# A minibinder against a bacterial nucleotidyltransferase domain-containing protein

The target is a bacterial nucleotidyltransferase domain-containing protein, with the sequence: MLKNKIIAQINQSLQNLNVSKVILFGSYAKGNPSRNSDIDLLVVTNDDFVFESFAQKMEVKLKIATALNPLRKYGDIDLIVHSKPMFEKFLQLDSGFKKEILGSGTLIYEANN

The starting binder is: FKLLEPYKRRIREAKTLKELEEVIKEGYRAIKREAPPEDYIPALYEFHFFVDAHEYYDRKRRK

Co-folded model of the target and the binder:
């Protein structure tokens, strides 16, 4: 199944990074992607701080995006990156965006720490 | 947060990735410059989540 190949590649690509959780969401998580569907990922780092600048956020996001380059053979990647406190606050939101991500999302990686 | 509203509007109106990136940078700078100490972290959260949601839905709409 294409979903299982994508999950395996994500785990291989991110195994050496300091990542807390990876959630696959959207059409690939639901199992009904179209030809042009993005691979929608939320990656939670093990950082214990909120990103305070565009540069800080992009530095983290680019490191993860670069590690995920082999995944691009399956499609374009739509990457959302949270630190741990950001993700915890995100879980507390009452928003359609949060409901979409968590409602369709599959936790495909979680660190034991 | 009222200080964020001009930046949210400019984000919604941005026509290019370069323009969007610059407005996002300006928003982070405004939070650092203008937010009272008790609002700093909450404003960062609000702005982060607004930007993430905007980029996600804007991308889906274009596909």
């Amino acid at each position: 199944m294409l979903k299982n190949k994508i999950i395996a590649q994500i785990n291989q690509s991110l195994q050496n990074l300091n990542v807390s959780k990876v959630i696959l969401f959207g059409s690939y998580a639901k199992g009904n992607p179209s030809r042009n569907s993005d691979i929608d990922l939320l990656v939670v780092t093990n950082d214990d701080f909120v990103f305070e600048s565009f540069a800080q956020k992009m530095e983290v996001k680019l490191k993860i995006a670069t590690a995920l380059n082999p995944l691009r053979k399956y499609g374009d990647i739509d990457l959302i990156v949270h630190s741990k406190p950001m993700f915890e606050k995100f879980l507390q939101l009452d928003s359609g965006f949060k409901k979409e991500i968590l409602g369709s999302g599959t936790l495909i990686y979680e660190a034991n720490n | 947060f009222k200080l964020l509203e001009p930046y949210k509007r400019r984000i919604r109106e941005a026509k290019t990735l370069k323009e969007l990136e610059e407005v996002i940078k300006e928003g982070y700078r405004a939070i650092k410059r203008e937010a009272p100490p008790e609002d700093y972290i909450p404003a960062l959260y609000e702005f982060h989540f607004f930007v993430d949601a905007h980029e996600y839905y804007d991308r889906k709409r274009r596909k």

All structures and binding outcomes here are computed predictions, with no experimental measurements behind them.

## The central contacts and their flanks

In the I24->Y + D52->R mutant, predicted binding is far weaker than in the starting design. Originally, binder I24 rests against target F54, while binder D52 forms a salt bridge with target K57, hydrogen-bonds to H82 and touches F97. The mutant cannot be placed on the target reliably, so its contacts are unknown. Arginine may be repelled by target K57, or tyrosine may crowd F54, but the effects cannot be separated. The starting design remains the running best.

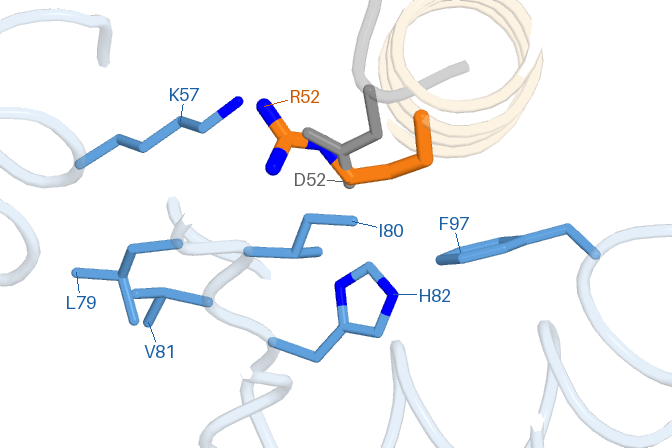
D52->R near target K57, H82 and F97, with the old side chain in gray, the new one in orange and target residues in blue. Throughout, dashed lines are the polar contacts of just the one model drawn; only those that persist from model to model count as bonds in the text.

Taken as a pair, Y56->Q + K60->S appears to disfavor binding in the model. Binder Y56 lies against target F25, F97 and E100 and hydrogen-bonds to E100; glutamine keeps only the phenylalanine contacts. Serine gives up the salt bridges from binder K60 to target D38 and D40. Binder D52, A53 and Y57 also lose touch with target F97, so both looser packing and lost charge pairing may contribute.

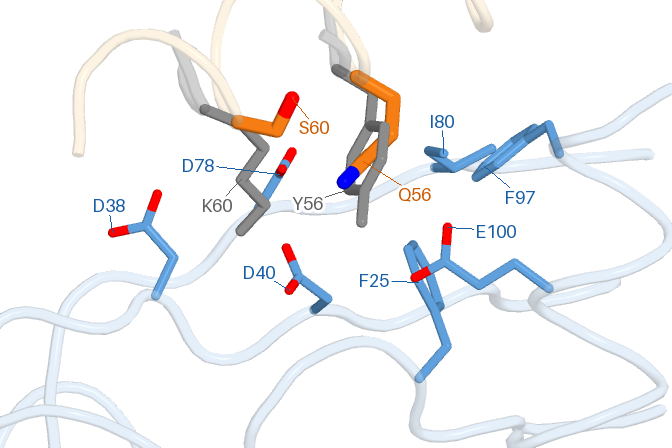
Y56->Q + K60->S beside target F25, D38, D40, F97 and E100.

Relative to the running best, Y40->N makes a roughly equivalent predicted binder. Binder Y40 touches and hydrogen-bonds to target E52, whereas the shorter asparagine finds no lasting partner. Binder I41 meanwhile comes against target V50. Either the tyrosine contact is worth little or the new packing offsets its loss. The swap is not kept.

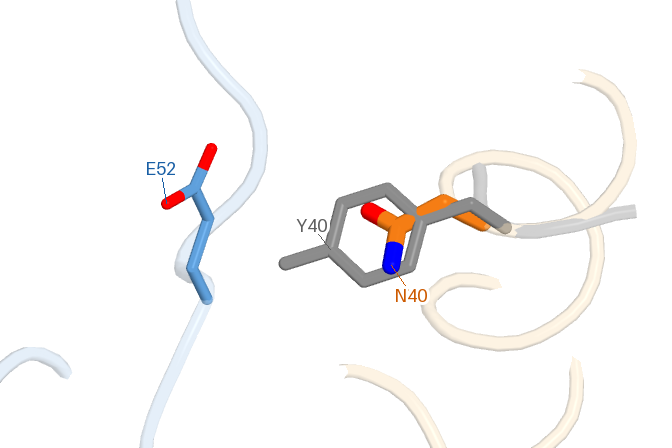
Y40->N beside target E52.

For I24->D + Y45->L against the running best, the computed outcome is positive for binding. On the binder's second helix, D24 keeps isoleucine's contact with target F54 and takes over the salt bridge to target K57 from binder D52. On the third helix, L45 meets target V50, M86 and K89 as tyrosine does, but no longer P85. Elsewhere, binder I41 reaches target V50, binder K63 reaches target N36, and binder H48 hydrogen-bonds to the backbone of target V81. The smaller leucine may let the helix settle against this largely nonpolar patch, though this mutant alone cannot assign the credit. Both swaps enter the running best.

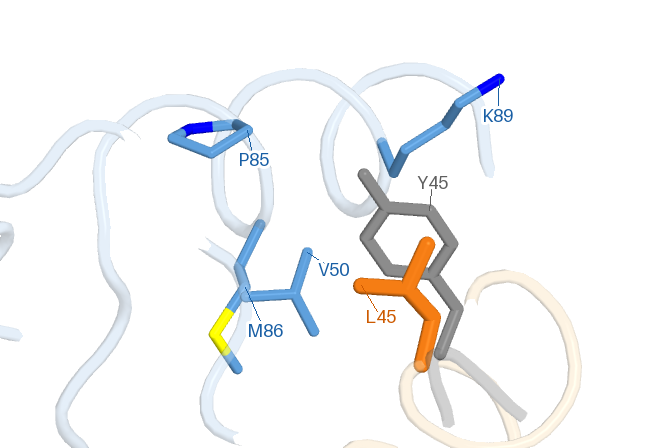
Y45->L among target V50, P85, M86 and K89.

For L44->R + D52->Q, predicted binding holds steady. Binder L44 touches target V50 and E52, while arginine touches only E52, and binder Y40 and I41 lose their hold on the same loop. Glutamine at binder position 52 keeps aspartate's current contact with target I80, adding F97 and a hydrogen bond to H82. Binder K60 also pairs with target D38. Gains and losses may cancel, and neither swap is retained.

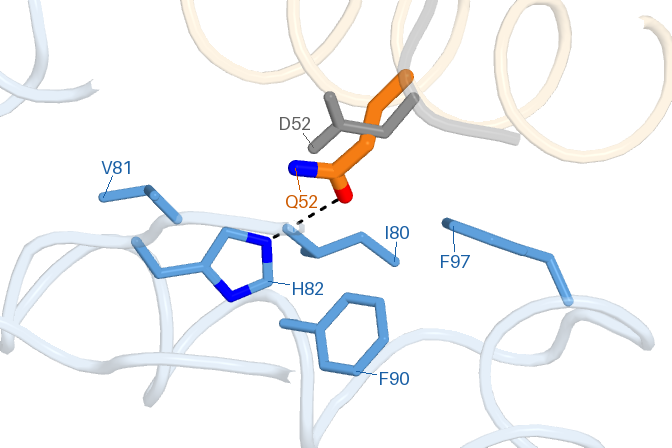
D52->Q near target I80, H82 and F97.

## The target's aromatic surface and neighboring loop

Swapping in Y40->S + Y56->D is expected to leave a far weaker binder. In the running best, binder Y40 hydrogen-bonds to target E52, and binder Y56 engages target F25, F97 and E100. No dependable arrangement emerges for the mutant. Since asparagine is tolerated at position 40, suspicion falls on D56, which removes an aromatic ring and would bring negative charge near target D40 and E100. Neither swap is tested alone, however.

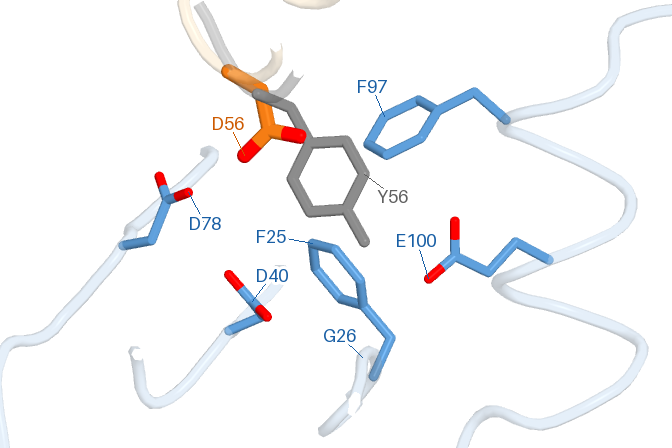
Y56->D near target F25, D40, F97 and E100.

In the F49->L + A53->Y mutant, the modelled association is weaker than in the running best. Binder L49 touches target H82, K89, F90 and L93 just as phenylalanine does, and binder Y53 touches target F97 as alanine does. Binder D52 gains a hydrogen bond to target H82, but binder H48 loses its bond to the target V81 backbone and binder K63 leaves target N36. The unchanged partners of the swapped residues explain little; leucine may fill its site less well, or tyrosine may shift the helix.

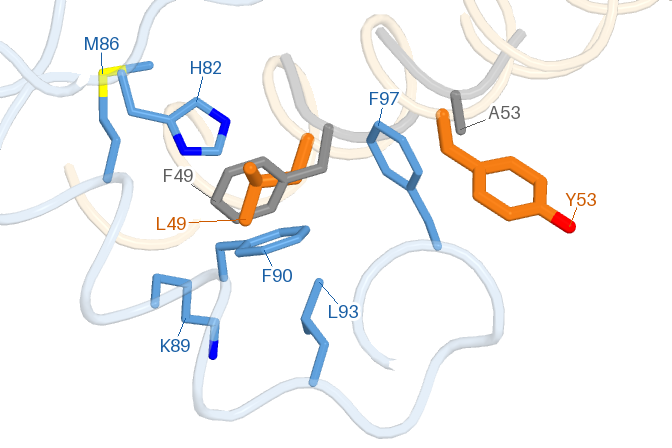
F49->L + A53->Y against target H82, K89, F90, L93 and F97.

Taken on its own, L44->G is predicted to disfavor binding. Glycine loses leucine's packing against target V50 and E52. Binder Y40 also lets go of target E52, and binder H48 of the target V81 backbone. Because the earlier mutant containing R44 holds level, this position may need a substantial, helix-friendly side chain more than leucine in particular.

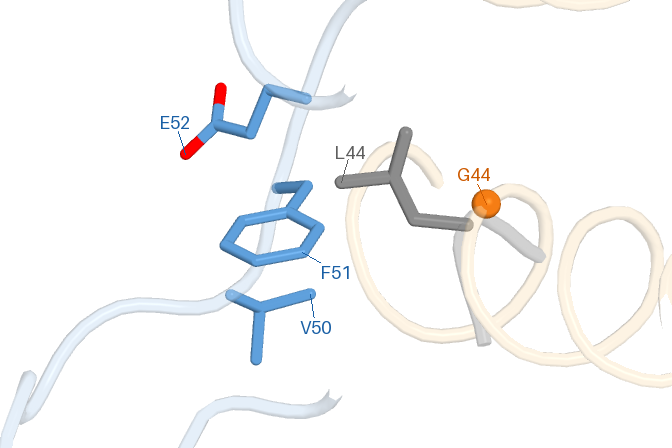
L44->G beside target V50, F51 and E52.

Relative to the running best, K2->P + H48->G makes a better predicted binder. Binder position 2 has no lasting target contact as either lysine or proline. Binder H48 touches target F51, K57 and M86 and bonds to the V81 backbone, all of which glycine forfeits, while binder R59 gains a salt bridge to target D38. These contacts do not readily explain the gain. Burying the polar histidine may cost more than it returns, but proline could also matter. Both swaps are carried forward.

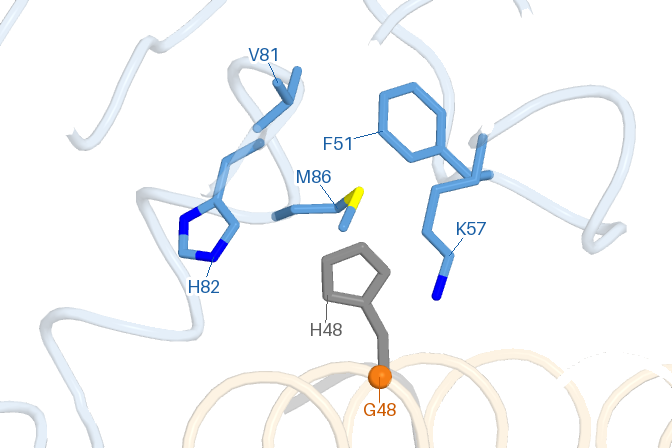
H48->G near target F51, K57, V81 and M86.

## In and behind the binder's contact face

For H54->F against the running best, the computed outcome is flat. Binder position 54 lies on the third helix, but neither histidine nor phenylalanine engages the target steadily, so the added nonpolar surface presumably has nothing to bind. Histidine stays.

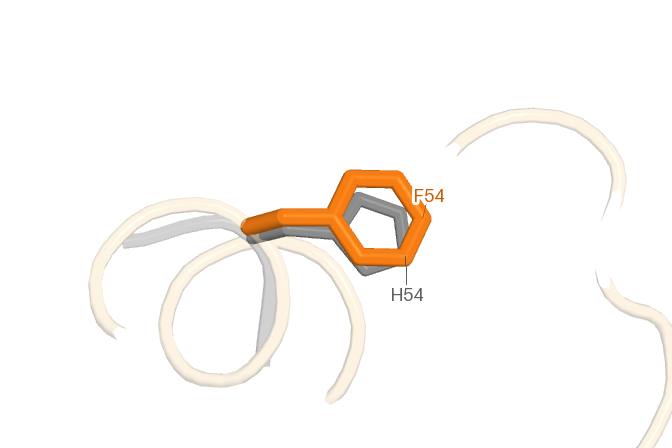
H54->F on the binder, with no target residue close enough to be drawn.

For the reversal D24->I, predicted binding is about unchanged. Isoleucine still touches target F54, and the salt bridge to target K57 passes back to binder D52, which also gains target F97. The lysine thus seems equally well served by either aspartate. This points to Y45->L as the likelier source of the earlier gain, although the background has since changed. The running best keeps D24.

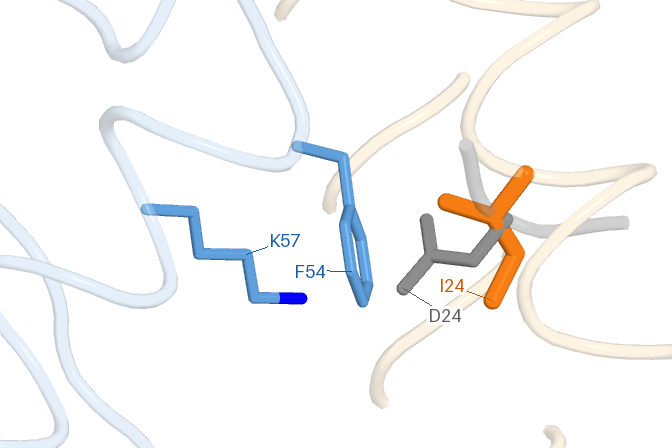
D24->I beside target F54 and K57.

Swapping in V23->I is expected to leave an equally good binder. Neither side chain at this second-helix position makes lasting contact with the target. The extra carbon appears to be tolerated, but is not adopted.

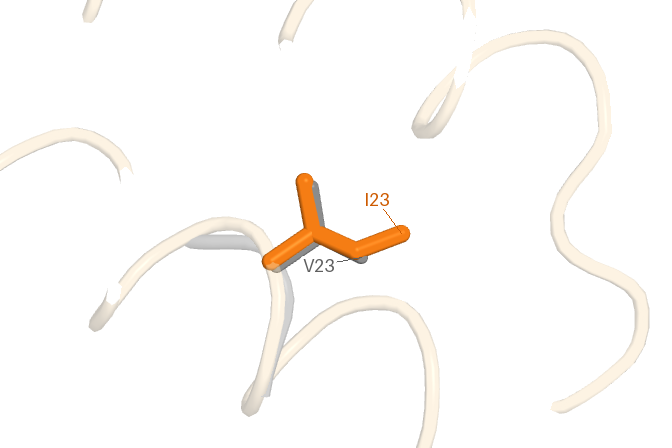
V23->I, with no target residue near enough to show.

In the L20->M mutant, modelled binding is about as strong as in the running best. One nonpolar residue replaces another on the binder's second helix, with no steady target partner before or after. Leucine is retained.

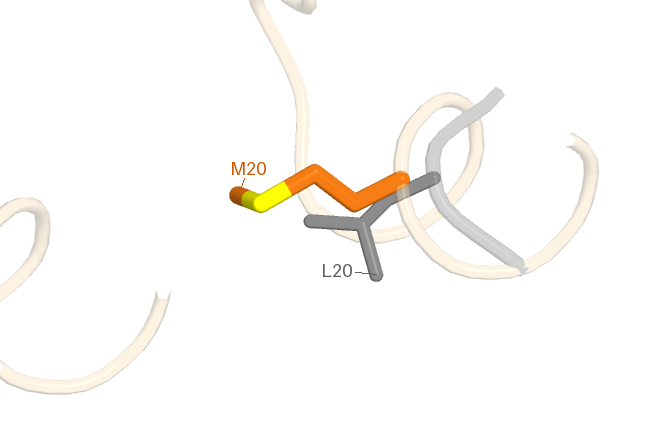
L20->M, with no target residue within drawing range.

Taken on its own, F1->M appears to favor binding in the prediction. The binder's first residue holds no stable contact with the target in either form, and the only change elsewhere is that binder Y56 stops touching target D40. The contacts do not account for the improvement. M1 joins the running best.

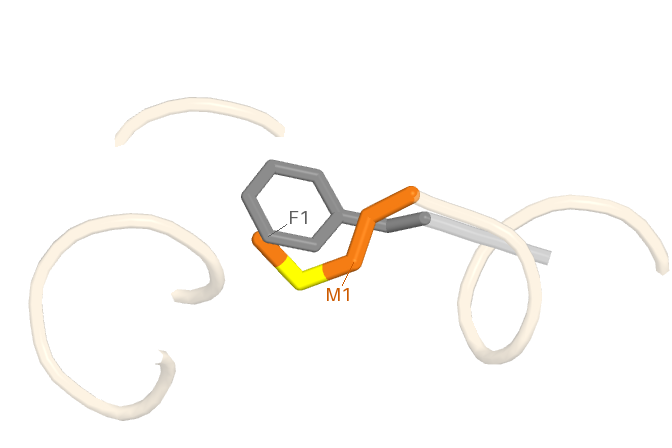
F1->M, with no target residue close enough to appear.

## Around the target's phenylalanines

Relative to the running best, Y28->N makes a far poorer predicted binder. Binder Y28 stretches from the second helix across target E52, S53 and F54, whereas asparagine reaches only F54. Binder Y40 also loses its hydrogen bond to target E52, and binder L44 its contact with target V50. New contacts from binder I41 to target E52 and binder Y56 to target D40 do not compensate. The broad ring probably both covers this stretch of the target and positions it for neighboring binder residues.

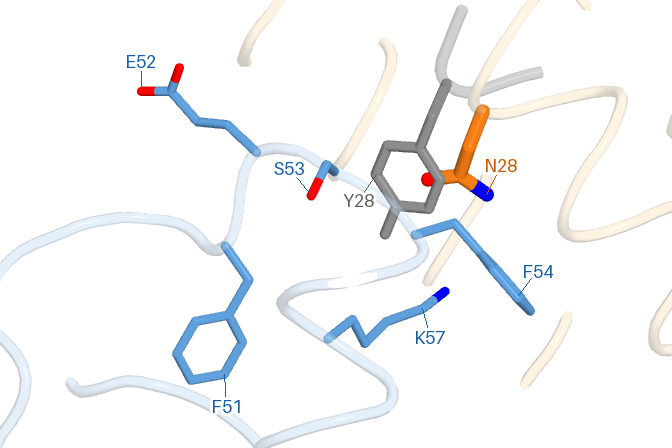
Y28->N against target E52, S53 and F54.

For Y56->M + Y57->M against the running best, the computed outcome is negative for binding. Binder M56 keeps target F25 and F97 and adds D78 and I80, but binder M57 loses target F97, and neither can replace the tyrosines' hydrogen bonds to target E100. Binder E55 gains a salt bridge to target K61, while binder K63 loses its bond to the target N36 backbone. This surface seems to prefer rings bearing a hydrogen-bond donor over flexible nonpolar chains.

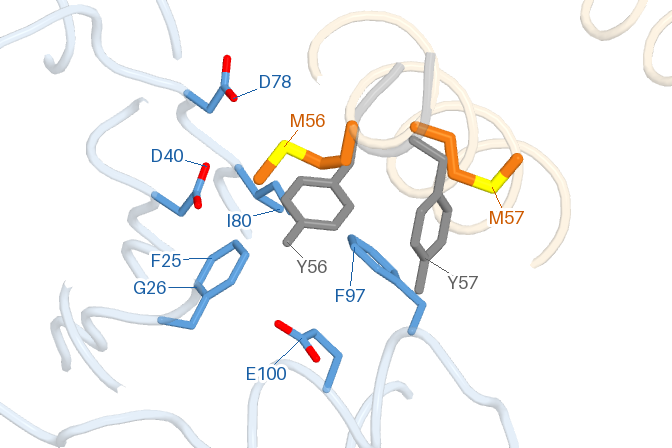
Y56->M + Y57->M near target F25, D78, I80, F97 and E100.

For K25->Q, predicted binding is steady. Both lysine and glutamine lean on target F54 from the binder's second helix, suggesting that the contact uses the side chain's hydrocarbon stem and does not need its charge. The swap is not kept.

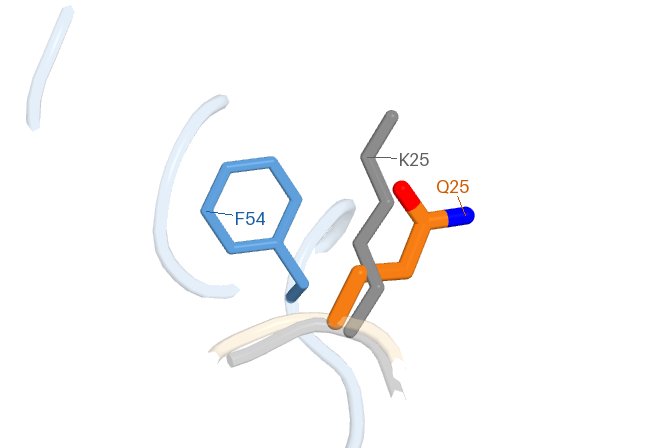
K25->Q beside target F54.

Swapping in K32->L + F49->M is predicted to leave a much weaker binder. Binder K32 only grazes target E52, and leucine makes no steady contact. Binder M49 retains target H82, F90 and L93 but trades K89 for M86. Both mutants that remove F49 fare worse, hinting that its rigid ring suits the aromatic neighbors. Each carries a second swap, however, and here the loss of positive charge near target E52 may also count.

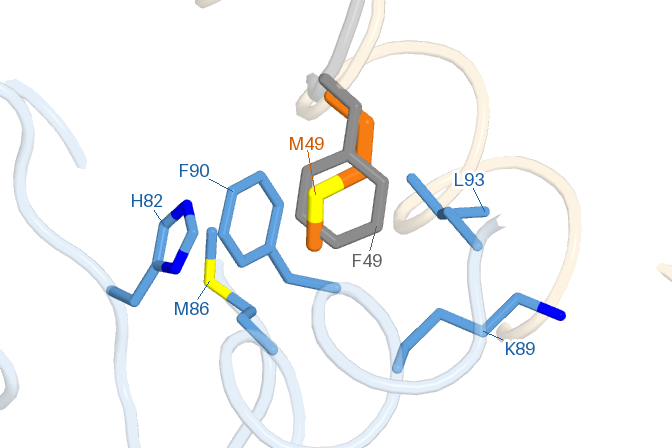
F49->M among target H82, M86, K89, F90 and L93.

In the D24->S + Y56->W mutant, computed binding is about as strong as in the running best. Binder S24 still touches target F54, and binder D52 again takes over the salt bridge to target K57. Binder W56 keeps tyrosine's packing against target F25, F97 and E100 but hydrogen-bonds to D40 instead of E100; binder Y57 also loses its bond to target E100. A large ring with a donor may therefore matter more than the particular hydrogen bond. Neither swap is carried forward.

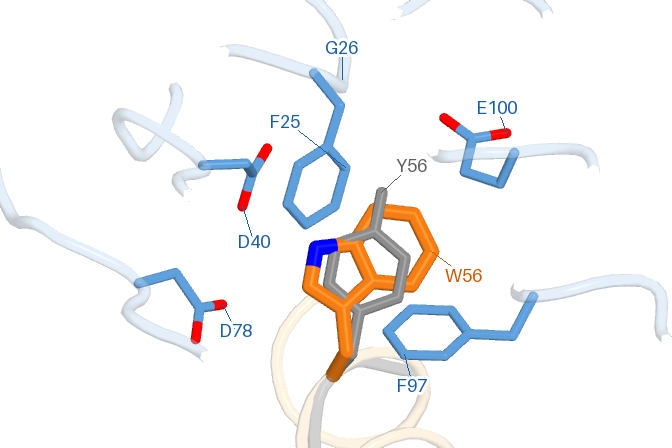
Y56->W near target F25, D40, F97 and E100.

## The interface as a whole

The best design overall carries F1->M + K2->P + I24->D + Y45->L + H48->G. It has a confidently modelled interface and is predicted to bind far better than the start.

Its sequence is: MPLLEPYKRRIREAKTLKELEEVDKEGYRAIKREAPPEDYIPALLEFGFFVDAHEYYDRKRRK

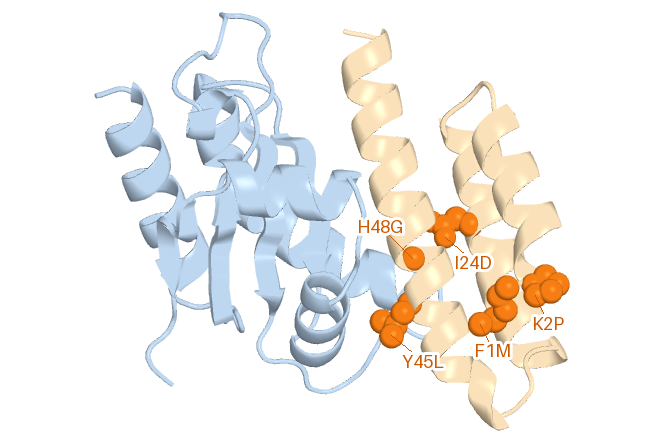
The final complex, with the target in pale blue, the binder in pale orange and side chains that differ from the start as orange spheres.

The predictions favor a binder that lays aromatic side chains along the target. The clearest case is binder Y28, across target E52, S53 and F54. Paired swaps also support phenylalanine at binder position 49, against target H82, F90 and L93, and tyrosine or tryptophan at 56, against target F25 and F97, with binder Y57 alongside.

Around these rings, the models favor a substantial side chain at binder position 44, probably leucine at 45 and possibly glycine at 48. An aspartate at either 24 or 52 can pair with target K57. Binder positions 25 and 40 tolerate the amides tried, and methionine is favored at position 1 for no evident reason.

The predictions argue against asparagine at binder position 28 and glycine at 44. Less certainly, since these swaps come in pairs, they also argue against removing the rings at 49 and 56, enlarging A53, and placing like charges together, as with arginine at 52 near target K57 or aspartate at 56 near target E100.